Designing a minibinder against arsenate reductase

The site on arsenate reductase from Alicyclobacillaceae poses a problem of polar recognition. Its helices and loops present serine, threonine and asparagine among flexible lysines and arginines, and a binder must compensate these groups for the water it displaces. All structures and outcomes described here are computed predictions, and none has been checked in the laboratory.

The target sequence is: MEFYGYKKCSTCRNAHNHLKNGGIELDFHDFVVSPPSVDTIKSWVEAYGEGVMPFVNTKGTRYRELGLAQKNLSDEEWLTMLSNDGKLLKRPVLVTDNGVLVGYDKAKYDKLISNQ

The starting binder, a helical protein of 94 residues, is: PYKNLTKKEAAYVVLAVAADKKGEKTGDVALMEFYDEFIEYLDDKGKIDEKEAEELIKEYGIDIKEAKKYYNENRDEIVAEIVKNGYISASFFQ

Modelled complex:
């Protein structure tokens, strides 16, 4: 199980603490400081099974500033952009043996903890 | 630090921190995500563009009246968080 996010985000810190309080202690991988490879992100996309867009932070100022709503990027172009700018990734990302969770959902985290 | 924020800019910081604390207490993740994007924007730019702040409020569907109500009911906690994080100096609130 691997936890990825942005250490400056309150959401990511709350999610990480939620797991810790449930007995799941994980390293906090800061993907703004150390962006994941294209291959790593591609593995998340494949495990999630709904394409690349669920991993894109479309509500954020980075997405708006780059004008990405007006661009028709391919999946490979998206993977490259995400691997070069972790602020474009939706956060946190929790990689488990049974799949990938994108964003912080307290109920899904509680369910994960109860299944340990 | 953001010590040279205008009164209007400071009001956006107060709104964002109030939203975050309300989100943390109630489990409303959208409020915490709004705060995270707002603070990231402030860190990147060093100032607050009102148009961009209002676009984030709209995008996340932030109820400004409810956030202000939460601030008024929890002022000491929220001011302490703002000062602790260095967004606005303690002297602004005196």
């Amino acid at each position: 199980m691997e936890f990825y996010g942005y250490k400056k985000c309150s959401t990511c810190r709350n999610a990480h603490n939620h797991l810790k309080n449930g007995g799941i202690e994980l390293d906090f991988h800061d993907f703004v400081v150390s962006p994941p490879s294209v291959d790593t992100i591609k593995s998340w996309v494949e495990a999630y099974g709904e394409g690349v867009m669920p991993f894109v932070n479309t509500k954020g100022t980075r997405y708006r500033e780059l004008g990405l709503a007006q661009k028709n990027l391919s999946d490979e172009e998206w993977l490259t952009m995400l691997s070069n700018d972790g602020k474009l990734l939706k956060r946190p990302v929790l990689v488990t043996d049974n799949g990938v969770l994108v964003g912080y959902d307290k109920a899904k985290y509680d369910k994960l903890i109860s299944n340990q | 630090p953001y010590k040279n924020l205008t009164k209007k800019e400071a009001a956006y910081v107060v709104l964002a921190v109030a939203a975050d604390k309300k989100g943390e207490k109630t489990g409303d993740v959208a409020l915490m995500e709004f705060y995270d994007e707002f603070i990231e924007y402030l860190d990147d730019k060093g100032k607050i563009d009102e148009k961009e702040a209002e676009e984030l409020i709209k995008e996340y569907g932030i109820d400004i009246k409810e956030a202000k109500k939460y601030y008024n009911e929890n002022r000491d906690e929220i001011v302490a968080e703002i000062v602790k994080n260095g967004y606005i100096s303690a002297s602004f609130f005196q």

The binder's second helix runs across the site, with Asp36 at target Ser10 and Thr11, and Glu37 and Glu40 at target Arg91. Its first helix also reaches Ser10, while its third lies along target Lys59, Thr61 and Arg64. Each mutant is built on the current lead, initially this design, and compared with it.

E33Q, in the second helix, comes out ahead in the prediction. Binder Glu33 only grazes target Thr11 and Lys90, whereas Gln33 rests against Thr11 and hydrogen-bonds to it through its own backbone. Binder Glu52 also gains a hydrogen bond to target Thr61. An amide costs less to withdraw from water than a carboxylate, which may let the helix settle closer. Gln33 is carried forward.

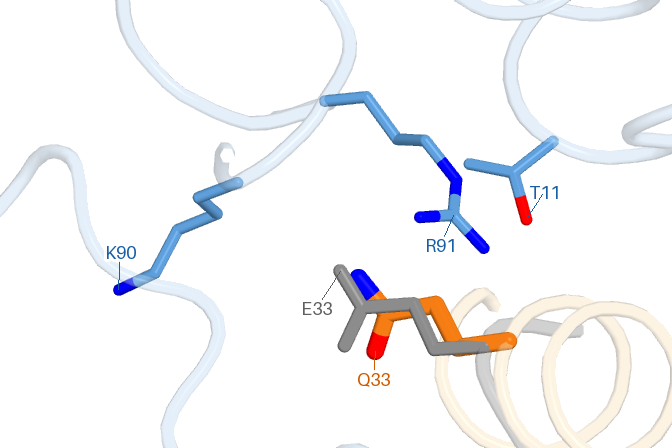
E33Q beside target Thr11, Lys90 and Arg91, with the old side chain gray, the new one orange and target residues blue. Only one of the repeated predictions is pictured each time, with dashes for its possible hydrogen bonds; the text follows the consensus of the predictions, so the two can differ.

D20G, E24T and M32H together are predicted to weaken binding greatly. In the current lead, Asp20 and Glu24 of the first helix hydrogen-bond to target Serine 10, and Met32 of the second lies against target Asn14. The mutant cannot be placed reliably. Glycine has no side chain to offer and threonine has little reach, so lost support for Ser10 is one possible cause.

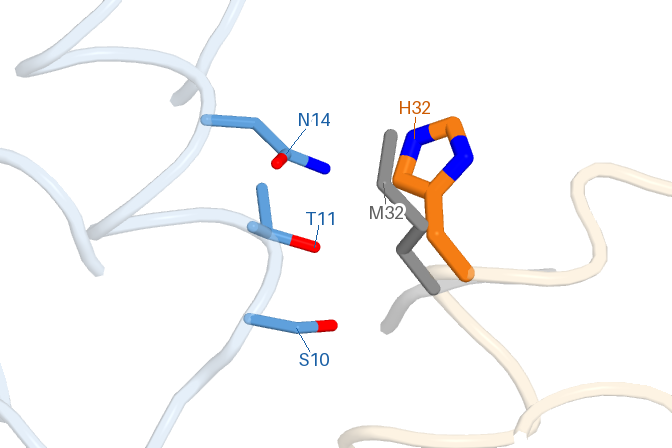
M32H with target Ser10, Thr11 and Asn14.

The combination of D36V, K45N, E55M and Y60S falls far behind in the prediction. Binder Asp36 normally sits against target Cys9 and Ser10 and hydrogen-bonds to the Ser10 and Thr11 backbone and the Thr11 side chain. A carboxylate suits such a cluster of donors, and a valine side chain accepts no hydrogen bonds. The binder also gives up the Lys45 salt bridge to target Glu65 and alters its contacts with target Arg64 and Lys59. No dependable complex emerges, and the blame cannot be divided.

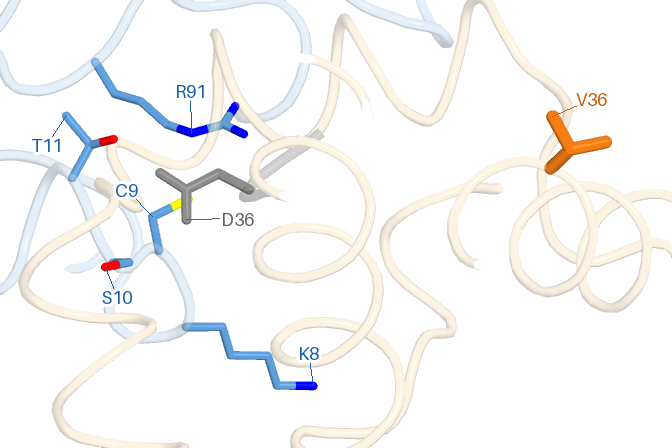
D36V, overlaid on the earlier design's pose, with target Cys9, Ser10 and Thr11.

E37D, E40Q, E55D and Y60F are expected to hurt severely. In the current lead, Glu37 and Glu40 both form salt bridges with target Arg91, and Glu37 also hydrogen-bonds to target Asn57. Shortening one acid and neutralizing the other could undo this arrangement, although the mutant's geometry is uncertain and the other changes affect residues touching target Arg64 and Lys59. Chemically conservative changes can add up to a large loss.

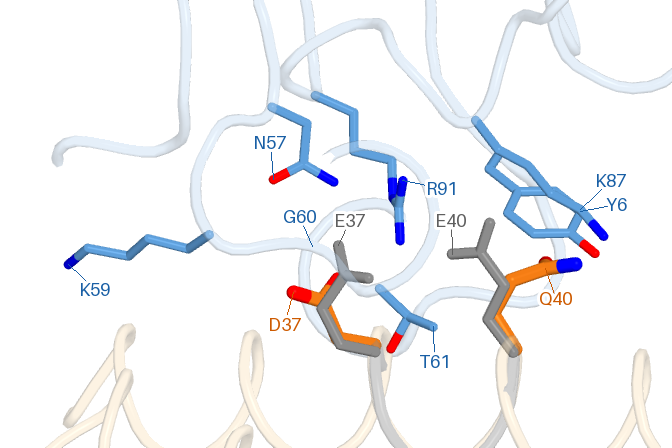
E37D and E40Q, overlaid on the earlier design's pose, near target Asn57, Lys87 and Arg91.

A mutant carrying E24S, V29W and K45R is predicted to bind much more weakly. Its new contacts are unresolved. Serine may fall short of target Ser10, which binder Glu24 reaches, and tryptophan may be too bulky where binder Val29 meets target Tyr104. Arginine keeps the charge facing target Glu65, though in a different shape.

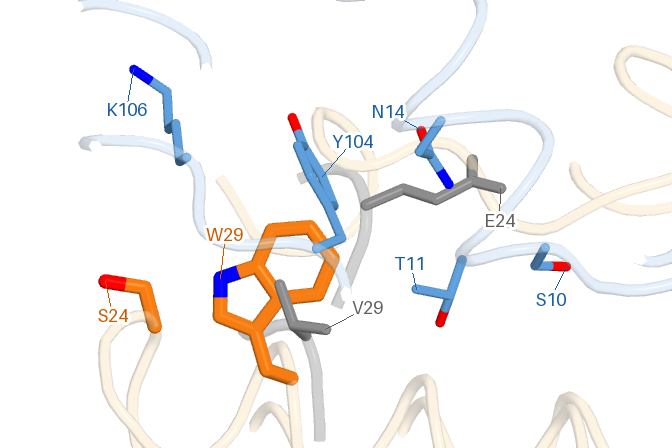
V29W and E24S with target Ser10, Asn14, Tyr104 and Lys106.

Q33A, E59L and I78L are predicted to be very damaging as a set. Alanine removes most of the side chain that lies against target Thr11, whereas binder Glu59 is marginal to the interface and Ile78, in the fourth helix, has no lasting target contact. That makes position 33 a reasonable suspect, but there is no trustworthy structure to confirm it.

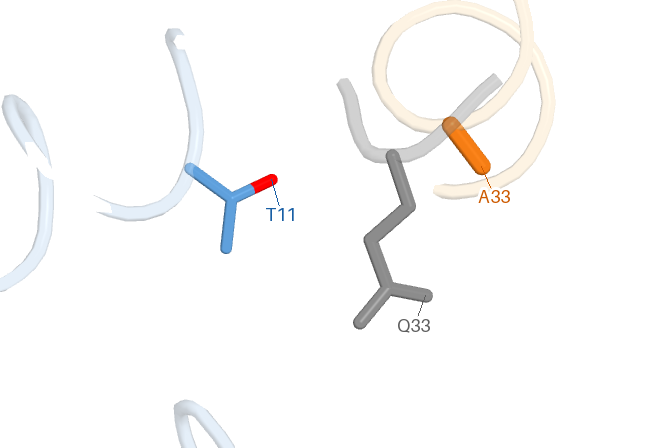
Q33A next to target Thr11.

P1S, E55I and I64V are predicted to strengthen binding. Only position 55, in the binder's third helix, steadily touches the target, lying against Arg64 both before and after. Isoleucine may suit the hydrocarbon stretch of that arginine, but the contacts do not clearly explain the gain. All three changes join the current lead.

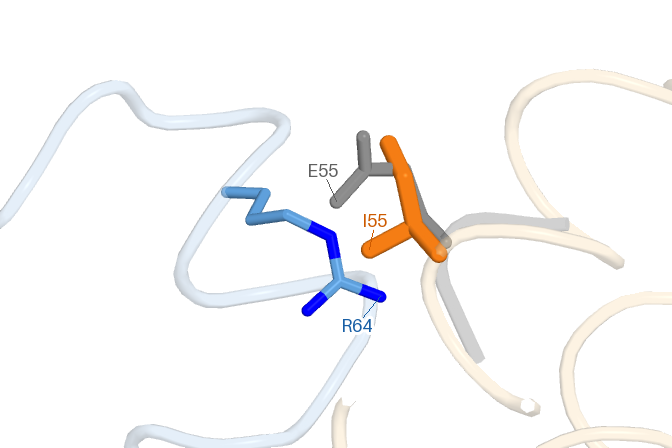
E55I next to target Arg64.

With A11K, Q33E, I55A and E59A, the design comes out far behind in the prediction. Its placement on the target is uncertain. Restoring binder Glu33 reverses a favorable change beside target Thr11, and Ala55 offers target Arg64 less surface than isoleucine does. Both could contribute, as could the changes at binder Ala11 and Glu59, which make little or no target contact beforehand.

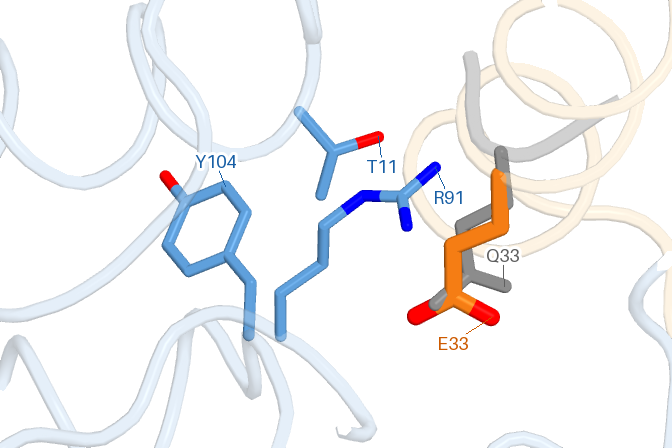
Q33E with target Thr11, Arg91 and Tyr104.

D20N, I39M, E59L and K84N are predicted to be tolerated, with essentially no gain or loss. Binder Asn20 keeps the hydrogen bond to target Ser10, suggesting that this contact needs no charge. Binder Leu59 settles against target Lys59, which glutamate only brushes, and positions 39 and 84 stay out of the interface. The current lead is retained without these changes.

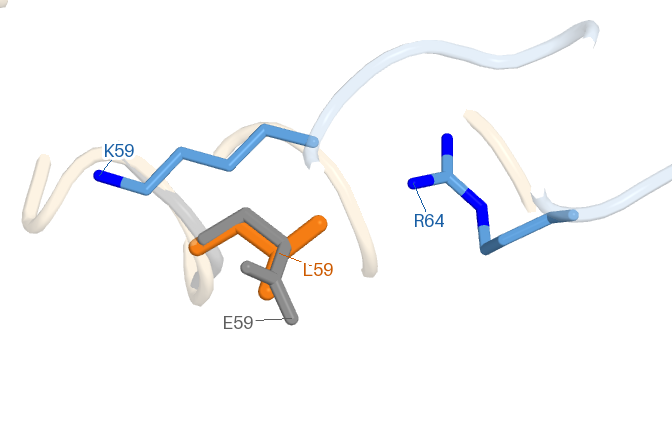
E59L with target Lys59 and Arg64.

L56F alone is expected to hurt badly. Leucine and phenylalanine at this third-helix position both make only glancing contact with target Lys59, Thr61 and Arg64. The losses appear farther away: binder Val29 leaves target Tyr104 and Lys106, and binder Gln33 loses its backbone hydrogen bond to target Thr11. The larger ring may shift the binder's helices or tilt the whole binder.

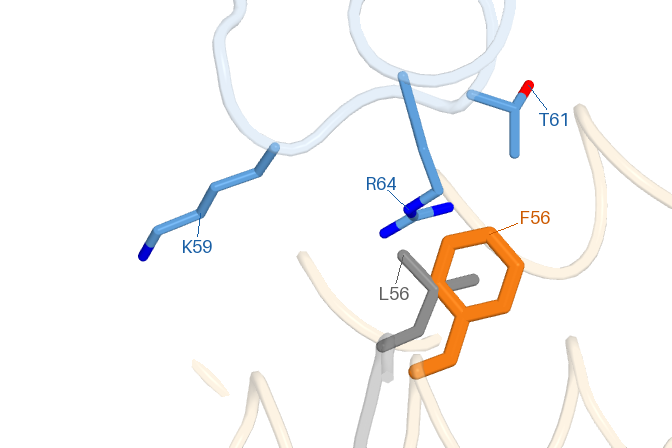
L56F with target Lys59, Thr61 and Arg64.

Combining Y41T, E52I and E59R is predicted to weaken binding sharply. In the current lead, Tyr41 and Glu52 both lie against target Thr61, with Glu52 hydrogen-bonding to it and pairing with target Arg64. No clear binding mode is found for the mutant. Isoleucine cannot make those polar bonds, threonine covers less than tyrosine, and binder Arg59 would bring positive charge toward target Lys59 and Arg64.

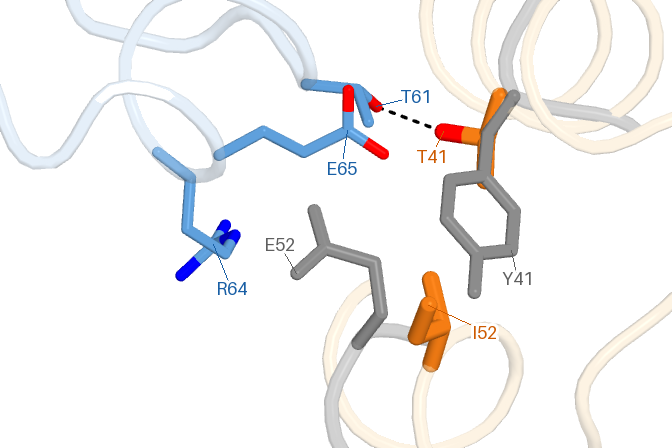
E52I and Y41T with target Thr61, Arg64 and Glu65.

Q33R by itself is predicted to be highly damaging. Binder Arg33 still touches target Thr11 but loses the backbone hydrogen bond and presses its positive charge close to target Arg91. Binder Val29 also loses contact with target Lys106. Repulsion between the arginines, perhaps with crowding, is the likely explanation.

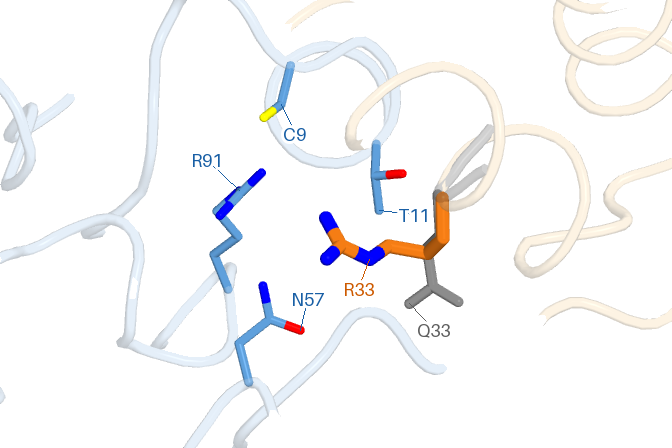
Q33R with target Cys9, Thr11, Asn57 and Arg91.

Y12L, D20K and E59L put the design far behind in the prediction. Binder Lys20 scarcely reaches target Ser10, where aspartate makes a hydrogen bond. The binder's second helix loosens too, losing its contacts with target Lys106 and Asn14 and the Gln33 backbone bond to target Thr11. Since E59L appears in a tolerated mutant, lysine is a likelier cause, although replacing binder Tyr12, outside the interface, could disturb the fold.

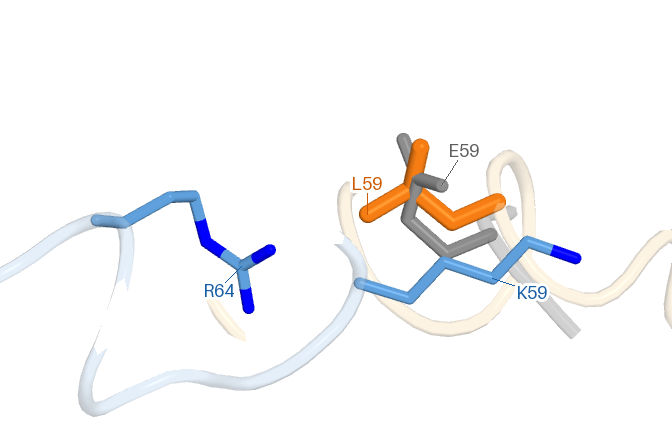
E59L beside target Lys59 and Arg64.

D36A, E52R, I55Y and E59R are expected to hurt greatly. Alanine removes the binder's carboxylate at target Ser10 and Thr11, Arg52 turns an attraction to target Arg64 into probable repulsion, and binder Tyr55 and Arg59 add bulk and charge nearby. These remain inferences, because the mutant has no well-defined position on the target.

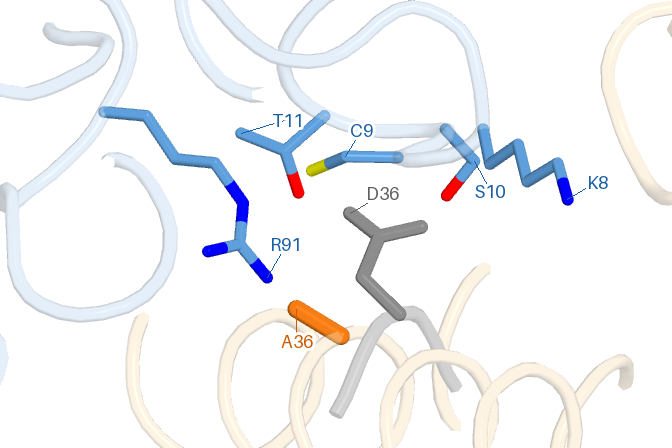
D36A with target Lys8, Cys9, Ser10 and Thr11.

D20N, F38L, E54K and E59Q are predicted to be advantageous. Binder Asn20 preserves the hydrogen bond to target Ser10, and Gln59 now lies against target Lys59, although binder Glu37 loses its contact with target Gly60. Binder Leu38 and Lys54 make no steady target contact, so any effect of theirs is probably indirect. No single change can be credited, and all four pass into the current lead.

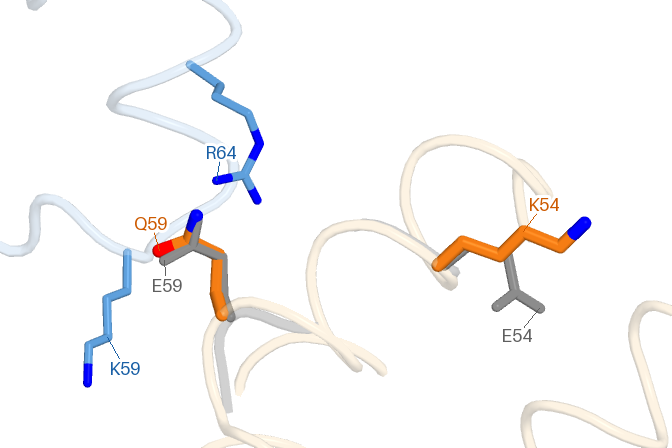
E59Q and E54K with target Lys59 and Arg64.

E24P, M32L, E37V and D43L are predicted to weaken binding drastically. In the current lead, Glu24 hydrogen-bonds to target Ser10 and Asn14, and Met32 touches Asn14. Binder Glu37 bonds to target Asn57, Arg91 and the Thr61 backbone, and binder Asp43 pairs with target Lys8. The mutant yields no credible complex, plausibly because nonpolar side chains cannot replace these acids and proline may disrupt the first helix.

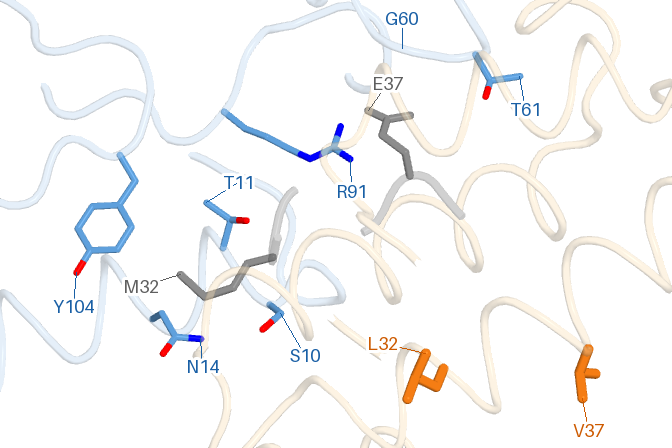
E37V and M32L, overlaid on the earlier design's pose, near target Asn14, Thr61 and Arg91.

The mutant with E24D, E52S, L56A and Y60F comes out far behind in the prediction. Shorter side chains at binder positions 24 and 52 may no longer reach target Ser10 and Asn14 or Thr61 and Arg64, respectively. Ala56 removes bulk from the third helix, and Phe60 drops a hydroxyl near target Lys59. The modelled arrangement is too uncertain to separate these effects.

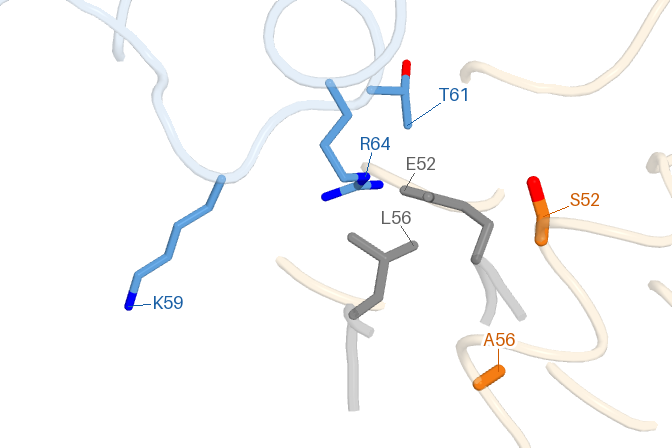
E52S and L56A with target Lys59, Thr61 and Arg64.

The best design overall carries P1S, D20N, E33Q, F38L, E54K, E55I, E59Q and I64V. It comes out far ahead of the start in the prediction, and its interface is modelled with confidence.

Its sequence is: SYKNLTKKEAAYVVLAVAANKKGEKTGDVALMQFYDELIEYLDDKGKIDEKEAKILIKQYGIDVKEAKKYYNENRDEIVAEIVKNGYISASFFQ

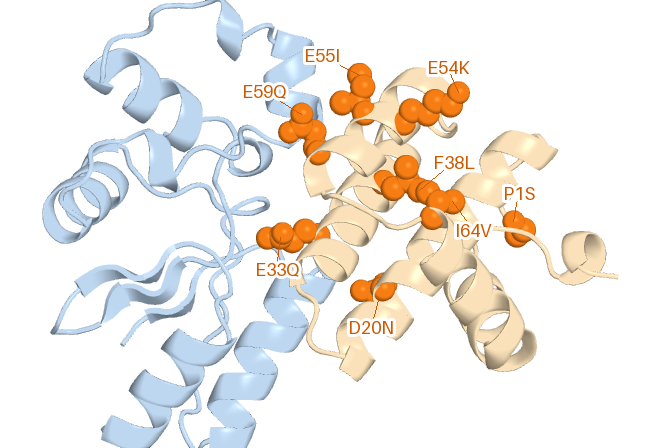
The whole final complex, with the target pale blue, the binder pale orange and side chains that differ from the start as orange spheres.

Against this target, the predictions favor an acidic second helix: Asp36 at target Ser10 and Thr11, Glu37 and Glu40 at target Arg91, and Asp43 and Asp44 at target Lys8 and Lys87. They also favor retaining binder Glu52 at target Thr61 and Arg64, and hydrogen-bonding side chains at binder positions 20 and 24 for target Ser10. Support for these comes from contacts and combined changes, whereas the preference for neutral Gln33 over glutamate or arginine rests on single changes.

Around that polar center, the favored binder lays Val29, Met32 and Tyr41 against target Tyr104, Asn14 and Thr61, respectively. Not every basic target residue needs another acid, since binder Ile55 and Gln59 sit well against Arg64 and Lys59. The predictions argue against arginine at binder position 33, phenylalanine at 56, and combinations that shorten or remove the central acids or point new positive charges at this already basic surface.